# Designing a minibinder against ribonuclease BN

The target is ribonuclease BN, a tRNA processing enzyme from Lachnospiraceae.

Target sequence: MLTFLGTGGAFNTERGNTSAYFELGTELFIIDVGEDVFPKLVKRNVFEGKTRVNIFITHLHSDHAGSLGTLIAYLYIKVFNLDRSKVCIYFPSEAITELLTLQGIKQDMYTLFINRWDELYIDGYEKQPEYNFEPTSHTGDLDYNKQVNCFSIEFSLKNEFGFYYSGDTCEFNQKLLNTYAFDHIYHEVTSNTSATVHFQYDKLIELTKDMPEDQKKKITLMHLDQDFDIEKAKADGFSIAGE

Starting binder: MKDIRVVPAKTLEDALKAKKQLEEDAKNGDEYAPPPLLIGQDPRYLKDADEDDIDEDAEYYVVARRRKKR

Modelled complex:
């Protein structure tokens, strides 16, 4: 469902920064814009024919937002001819405006949506999707004004599809064990059994040990360590982002 | 009663104050769902707004949707 621009954790330069995109009608949707994501988007020519670009950010670490400012400037100046209404940024905290200011991006270069949940309006589209940013546990340095600023994203188009995108998290939300609620679950894992701010693959195995094989296949692993054992994960019944 | 409430603002600071006020109103009332949207002048979100609430000079709109009945 999602097209991945990268599938690696922060230091997995072979797989790149985890990021994905998809389309609805003539609108483009991007999830996370890490350090190497902007040039990949341009190289793939994904903006041609698009009437609006919608950018969802899970949290503000550099491997998830590091080239966001360049992308916004490019869209505003080169793609949409100074029309901020076509450059839409979704993040449930105003902390993103401080990041963007430090990246040299003025607030009049984009349209900002600060919501945990909303129905979107896709021009010319009969059905309207919904999104939900669900707070999740990652690192304490992501707190802004004593509020969580790290999120998983739920996205659905009624009677068409729904996906869960974990972002960075040390948790596995218990509702995901009933995978009939989502068509796709994109979830980070690490093989590091000492990890405290990322979700351990060994814990995924234990939590899903009684899950039917056709439901395990809906779980797509992303944000992978460079030494993550892909073949073992496939043999265990999971899907791999980007494949 | 309208499906959305719109509060125009000329600055981000004013928009955030309005958003916080609408969040407090939602905690004390049940007509409009938290959290309110914060947007620039995006016409796709303003088409259902009261025309009297639209300020063409506003940089931001704070939008709250009416709670849906179950």
């Amino acid at each position: 469902m999602l097209t991945f621009l990268g599938t690696g954790g922060a230091f997995n330069t072979e797989r790149g920064n985890t990021s994905a995109y998809f389309e609805l009608g003539t609108e483009l949707f991007i999830i996370d814009v890490g350090e190497d994501v902007f040039p990949k988007l341009v190289k793939r020519n994904v903006f041609e024919g698009k009437t609006r670009v919608n950018i969802f950010i899970t949290h503000l670490h550099s491997d998830h937002a590091g080239s966001l400012g360049t992308l916004i400037a490019y869209l505003y100046i080169k793609v949409f001819n100074l029309d901020r209404s076509k450059v839409c940024i979704y993040f449930p905290s105003e902390a993103i405006t401080e990041l963007l200011t430090l990246q040299g991006i003025k607030q009049d270069m984009y349209t900002l949506f600060i919501n945990r949940w909303d129905e979107l309006y896709i021009d010319g589209y009969e059905k309207q999707p919904e999104y939900n940013f669900e707070p999740t546990s990652h690192t304490g340095d992501l707190d802004y004004n004593k509020q969580v600023n790290c999120f998983s994203i739920e996205f659905s188009l009624k009677n068409e599809f729904g996906f869960y995108y974990s972002g960075d998290t040390c948790e596995f939300n218990q509702k995901l064990l009933n995978t009939y609620a989502f068509d796709h679950i994109y979830h980070e894992v690490t093989s590091n059994t000492s990890a405290t701010v990322h979700f351990q693959y060994d814990k995924l195995i234990e939590l899903t040990k009684d899950m039917p094989e056709d439901q395990k296949k809906k779980i797509t692993l992303m944000h992978l360590d460079q030494d993550f054992d892909i073949e073992k994960a496939k043999a265990d019944g999971f899907s791999i982002a980007g494949e | 009663m309208k499906d959305i409430r719109v509060v125009p603002a000329k600055t981000l600071e004013d928009a955030l104050k309005a958003k916080k006020q609408l969040e407090e109103d939602a905690k004390n009332g049940d007509e409009y769902a938290p959290p309110p949207l914060l947007i620039g002048q995006d016409p796709r979100y303003l088409k259902d707004a009261d025309e009297d609430d639209i300020d063409e000079d506003a940089e931001y709109y704070v939008v709250a949707r009416r709670r849906k009945k179950r």

All structures and binding effects described here were predicted by computation, not measured.

## Trial 1

With p.Lys19Phe in helix 1 and p.Leu38Ile and p.Ile39Gly in strand 2, the binder underperformed in silico. Neither version settled convincingly on the target, so contacts could not explain the difference. The starting design remained the baseline.

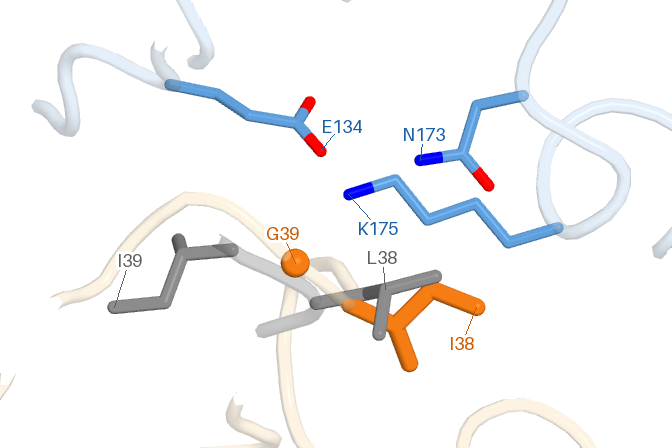
Binder p.Leu38Ile and p.Ile39Gly near target Glu134, Asn173 and Lys175, with the old binder overlaid on the new pose (old side chains gray, new orange, target blue). Dashes in these pictures mark polar contacts in a single prediction; only those that persist from model to model count as bonds in the text.

## Trial 2

The predicted effect of p.Leu37Val (strand 2), p.Pro43Gly (helix 2) and p.Glu59Lys (strand 3) was negative. There was still no reliable pose to interpret, and the mutations were dropped.

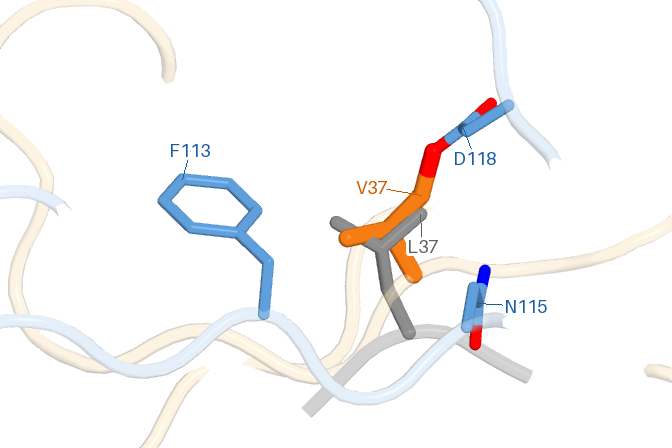
Binder p.Leu37Val with target Phe113, Asn115 and Asp118.

## Trial 3

The strand 2 mutation p.Pro36Met made the binder far more likely to bind, by the model, and gave a new baseline. A defined pose emerged, with Met36 against target Phe113 and Asn115, and binder Ile39 hydrogen-bonded backbone to backbone with target Leu112. Proline lacks an amide hydrogen and restricts the backbone, so replacing it may have helped the strand pair with the target while adding a flexible packing group.

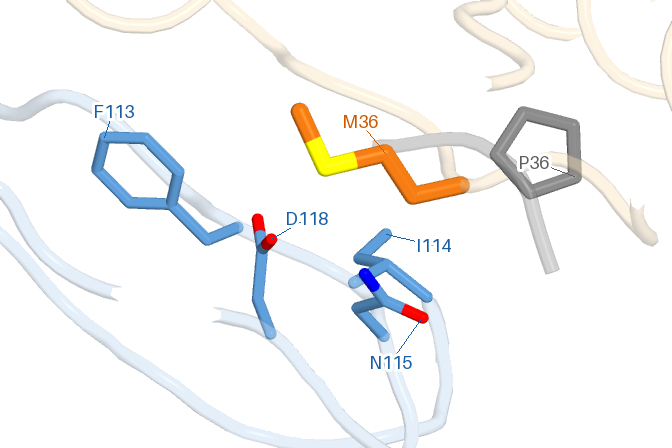
Binder p.Pro36Met with target Phe113, Ile114, Asn115 and Asp118.

## Trial 4

Together, p.Met36Phe, p.Leu38Glu and p.Arg65Gln underperformed badly in silico and were discarded. The pose became uncertain. Binder Met36 and Leu38 had both touched target Phe113, while Arg65, in strand 3, had formed a salt bridge with target Asp118. A carboxylate beside an aromatic ring and a lost ion pair were both plausible costs, but the three mutations could not be separated.

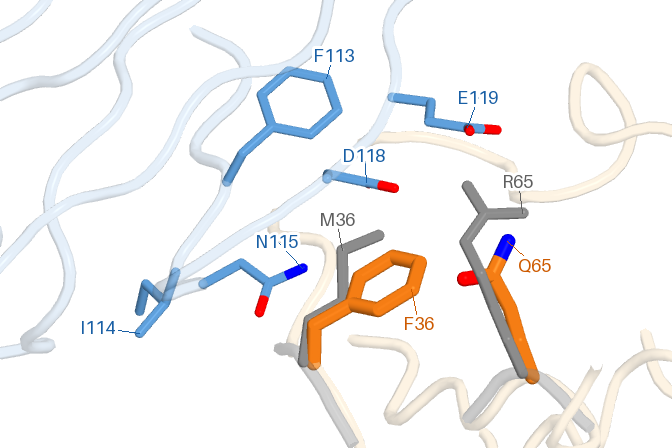
Binder p.Arg65Gln and p.Met36Phe, overlaid on the earlier pose, with target Phe113, Asn115 and Asp118.

## Trial 5

On its own, p.Ile39Gly had a strongly negative predicted effect and was not kept. Binder Ile39 had packed against target Gln107, Leu112 and Ile114, and with glycine no dependable pose remained. This baseline apparently needed that side chain to hold the strand in place.

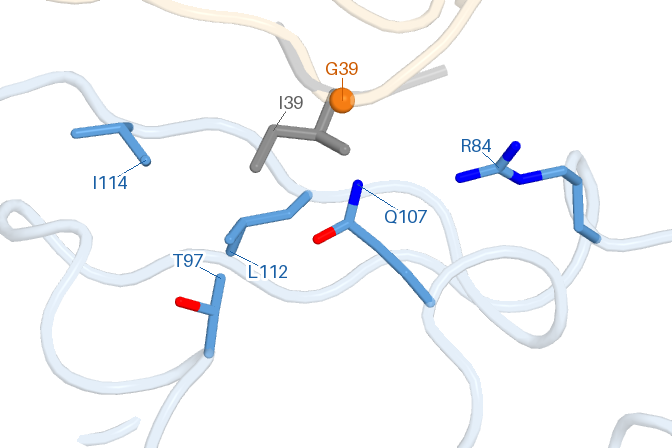
Binder p.Ile39Gly, overlaid on the earlier pose, with target Gln107, Leu112 and Ile114.

## Trial 6

After p.Ile39Met, the design was much less likely to bind, by the model, so Ile39 stayed. Methionine preserved the backbone bond to target Leu112 but exchanged target Ile114 for Tyr110 as a packing partner. Hydrogen bonds from binder Tyr45 to target Asp118 and from binder Glu59 to target Gln107 disappeared. Hydrophobicity alone was evidently insufficient, and shape probably mattered.

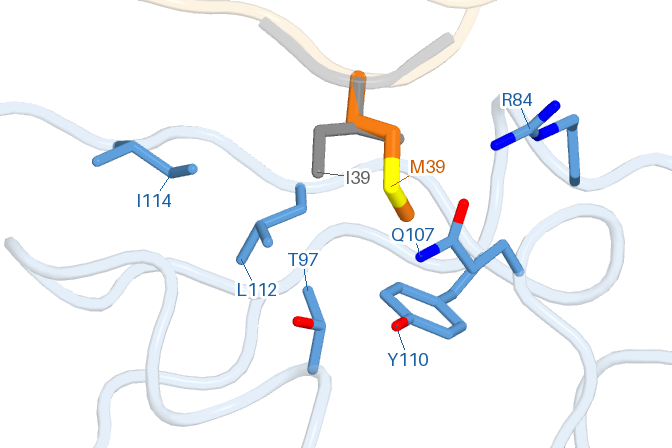
Binder p.Ile39Met with target Gln107, Tyr110, Leu112 and Ile114.

## Trial 7

The combination p.Lys19Phe, p.Leu38Ile and p.Ile39Gly, now alongside Met36, outperformed the baseline in silico and replaced it. Binder Lys19 had made no lasting contact, whereas Phe19 reached target Ile114. Ile38 still lay against target Phe113, and Gly39 kept the Leu112 backbone pairing while accepting a hydrogen bond from target Arg84. Binder Leu12 and Met36 also picked up target Thr97 and Asp118, respectively, although a few other contacts lapsed.

Phe19 may have compensated for the missing Ile39 side chain by covering Ile114, though Ile38 could also have contributed. The same mutations had hurt in trial 1, presumably because Pro36 prevented a settled interface.

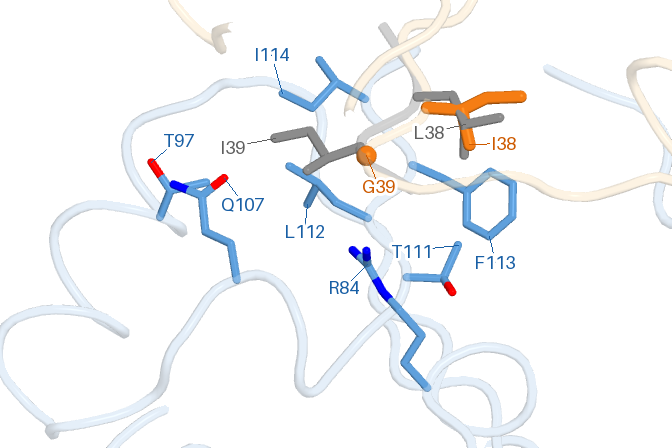
Binder p.Ile39Gly and p.Leu38Ile with target Arg84, Leu112, Phe113 and Ile114.

## Trial 8

For p.Gly39Met, the predicted effect was negative, and glycine was retained. Methionine packed against target Thr97, Gln107, Tyr110 and Leu112, but its backbone lost the bond to target Arg84, and binder Leu12 left Thr97. The added side chain may have competed with helix 1 for the same surface.

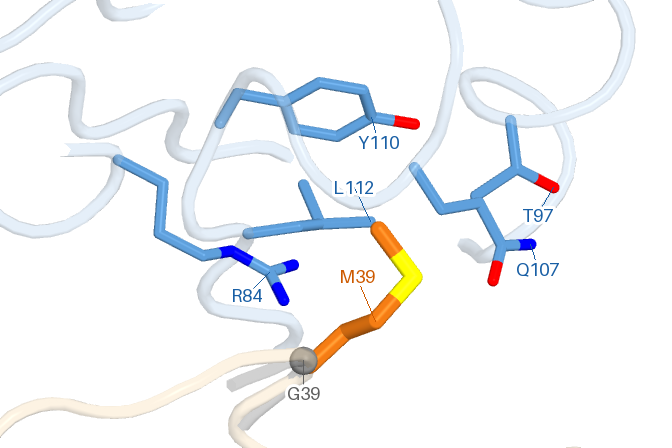
Binder p.Gly39Met with target Arg84, Thr97, Gln107, Tyr110 and Leu112.

## Trial 9

A variant carrying p.Gly39Gln, p.Arg44Trp and p.Tyr60Leu was far less likely to bind, by the model, and was set aside. No clear pose survived. Binder Arg44, in helix 2, had rested on target Arg52 and Tyr121 and bonded to the Tyr121 backbone, while Tyr60, in strand 3, had bonded to target Gln107. Relieving the like-charge pairing with Arg52 might have helped, but crowding at position 39 or lost hydrogen bonds could have outweighed it.

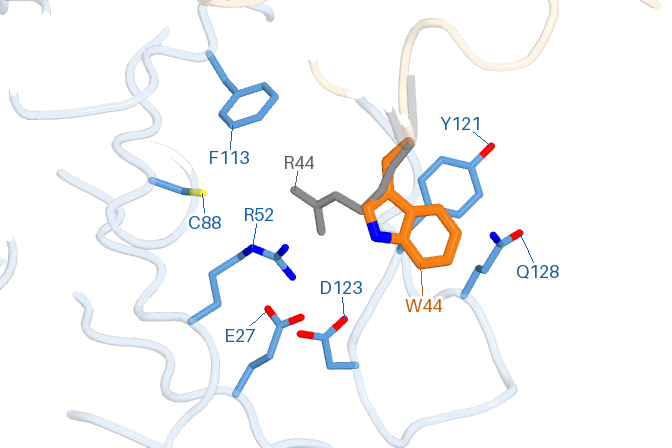
Binder p.Arg44Trp, overlaid on the earlier pose, with target Glu27, Arg52 and Tyr121.

## Trial 10

Introducing p.Ala9Phe (strand 1), p.Leu12Phe (helix 1) and p.Asp30Gly (a loop) had a positive predicted effect, and all three entered the baseline. Binder Leu12 had touched only target Thr97, whereas Phe12 spanned Glu94, Thr97, Gln107 and Ile114. Binder Asp42 also met target Phe113, and Tyr45 bonded to the backbone of target Glu119. Positions 9 and 30 made no persistent contact before or after, so the broader ring at 12 was the likeliest contributor, although it was not tested alone.

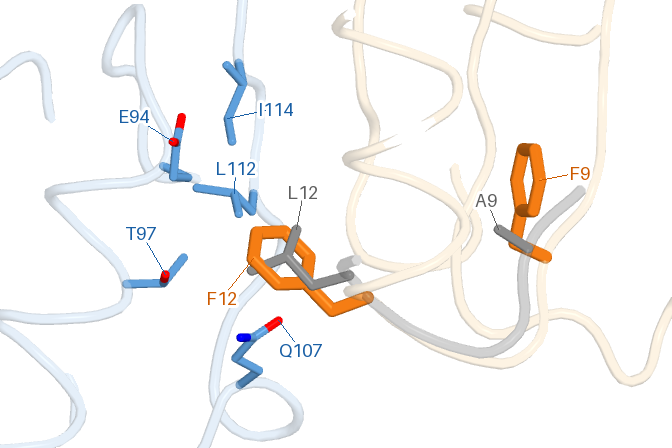
Binder p.Leu12Phe and p.Ala9Phe with target Glu94, Thr97, Gln107 and Ile114.

## Trial 11

The single mutation p.Leu37Tyr underperformed by a wide margin in silico and was rejected. Binder Leu37 had both packed on target Ile114 and paired with its backbone. Tyrosine instead touched target Phe113 and made a backbone hydrogen bond to Asn115. Binder Phe12 lost Ile114, and Met36 lost Phe113 and Asn115. The larger ring seemed to disturb the strand pairing, which new polar contacts to target Arg52 and Arg84 did not offset.

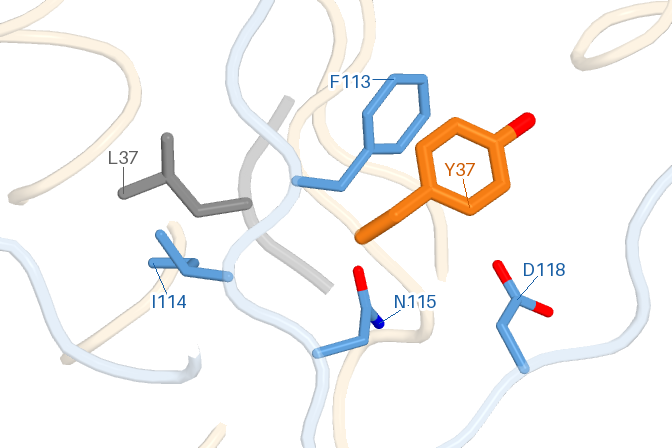
Binder p.Leu37Tyr with target Phe113, Ile114 and Asn115.

## Trial 12

With p.Phe19Leu, p.Leu37Asn and p.Glu59Trp, the predicted effect was sharply negative, and the baseline stood. The pose was no longer trustworthy. Two binder side chains covering target Ile114 had become smaller or polar, and the salt bridge from binder Glu59 to target Arg84 had been removed. Any of these could have been responsible.

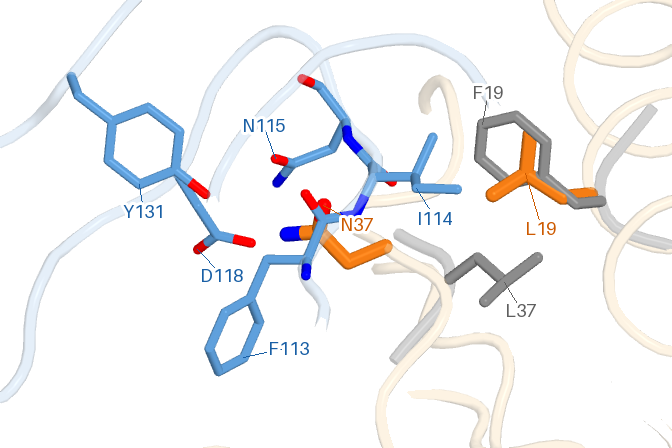
Binder p.Leu37Asn and p.Phe19Leu, overlaid on the earlier pose, with target Phe113, Ile114 and Asn115.

## Trial 13

The mutations p.Phe12Thr, p.Leu16His and p.Met36Leu left the design much less likely to bind, by the model, and were abandoned. It had no well-defined pose. Binder Phe12 and Leu16 had both packed against target Glu94, so making them polar may have loosened helix 1. Replacing Met36, which had covered target Phe113, Asn115 and Asp118, could have added to the loss.

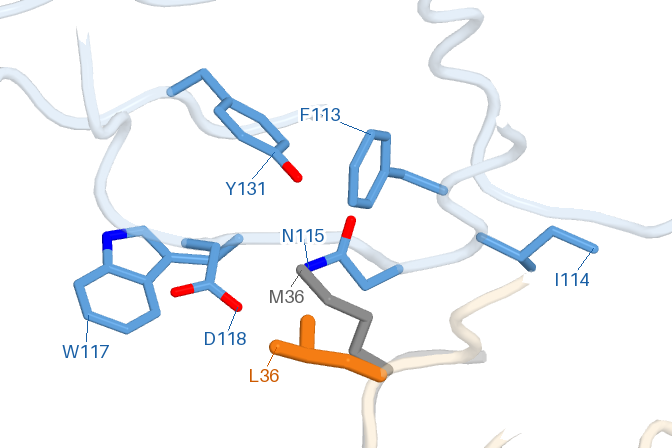
Binder p.Met36Leu, overlaid on the earlier pose, with target Phe113, Asn115 and Asp118.

## Trial 14

Combining p.Phe12Leu, p.Met36Val and the loop mutation p.Asp42Leu gave a design that underperformed in silico and was not adopted. Binder Leu12 only grazed target Thr97 and Gln107. Val36 kept target Asn115 and Asp118 but lost Phe113, as did Leu42, and binder Arg44 left target Arg52 and Tyr121. The shorter side chains at 12 and 36 probably covered too little surface.

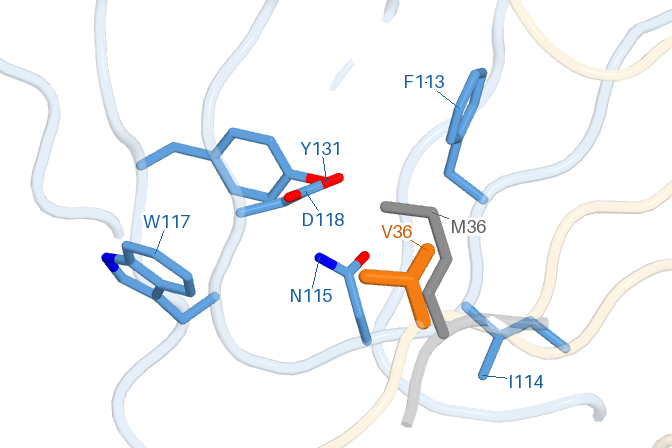
Binder p.Met36Val with target Phe113, Asn115 and Asp118.

## Trial 15

The predicted effect of p.Lys20Met, p.Gly39Lys and p.Tyr45Phe was strongly negative, leaving the baseline unchanged. The variant could not be placed with confidence. It lacked both the helix 1 salt bridge from binder Lys20 to target Glu94 and the Tyr45 hydroxyl, the likely donor to target Glu119's backbone. Lys39 may also have been repelled by target Arg84.

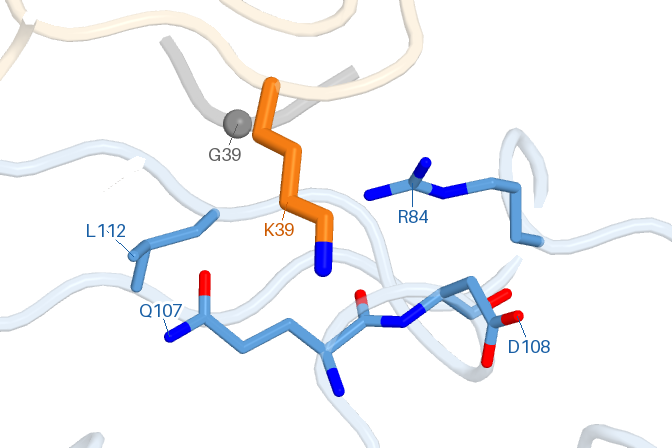
Binder p.Gly39Lys, overlaid on the earlier pose, with target Arg84, Gln107 and Leu112.

## The resulting design

The best design came from trial 10 and carried the mutations of trials 3, 7 and 10. It far outperformed the start in silico, with a confidently predicted interface.

Final binder: MKDIRVVPFKTFEDALKAFKQLEEDAKNGGEYAPPMLIGGQDPRYLKDADEDDIDEDAEYYVVARRRKKR

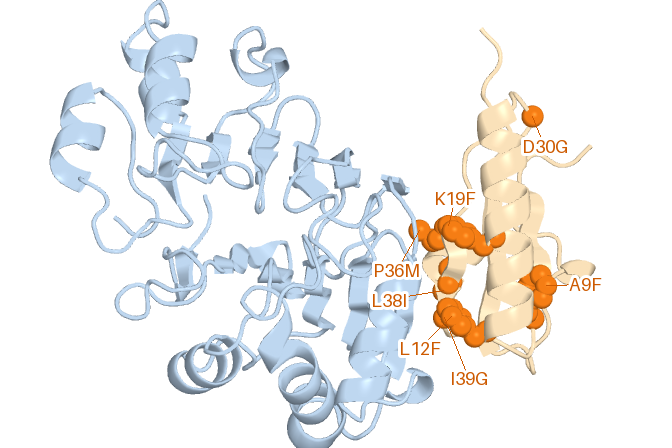
The whole final complex, with the target pale blue, the binder pale orange and side chains differing from the start as orange spheres.

## What this target wants

The predictions favored a binder strand paired with the target's Leu112–Ile114 backbone through positions 39 and 37. Along it, they preferred flexible Met36 and aliphatic Ile38 against target Phe113, and Leu37 against Ile114. Helix 1 supplied aromatic cover for Ile114 through Phe12 and Phe19. Glycine at 39 was favored only once Phe19 and Ile38 were present, and isoleucine was preferred before that.

Around this core, the favored design paired binder Lys20 with target Glu94, Glu59 with Arg84, and Tyr60 with Gln107, while binder Arg44 and Tyr45 lay against target Tyr121. These residues were changed only in combinations, so their individual worth remained uncertain.

The clearest things to avoid, by the model, were proline at 36, tyrosine at 37 and methionine at 39. Combinations that shrank the core side chains or made them polar also fared poorly.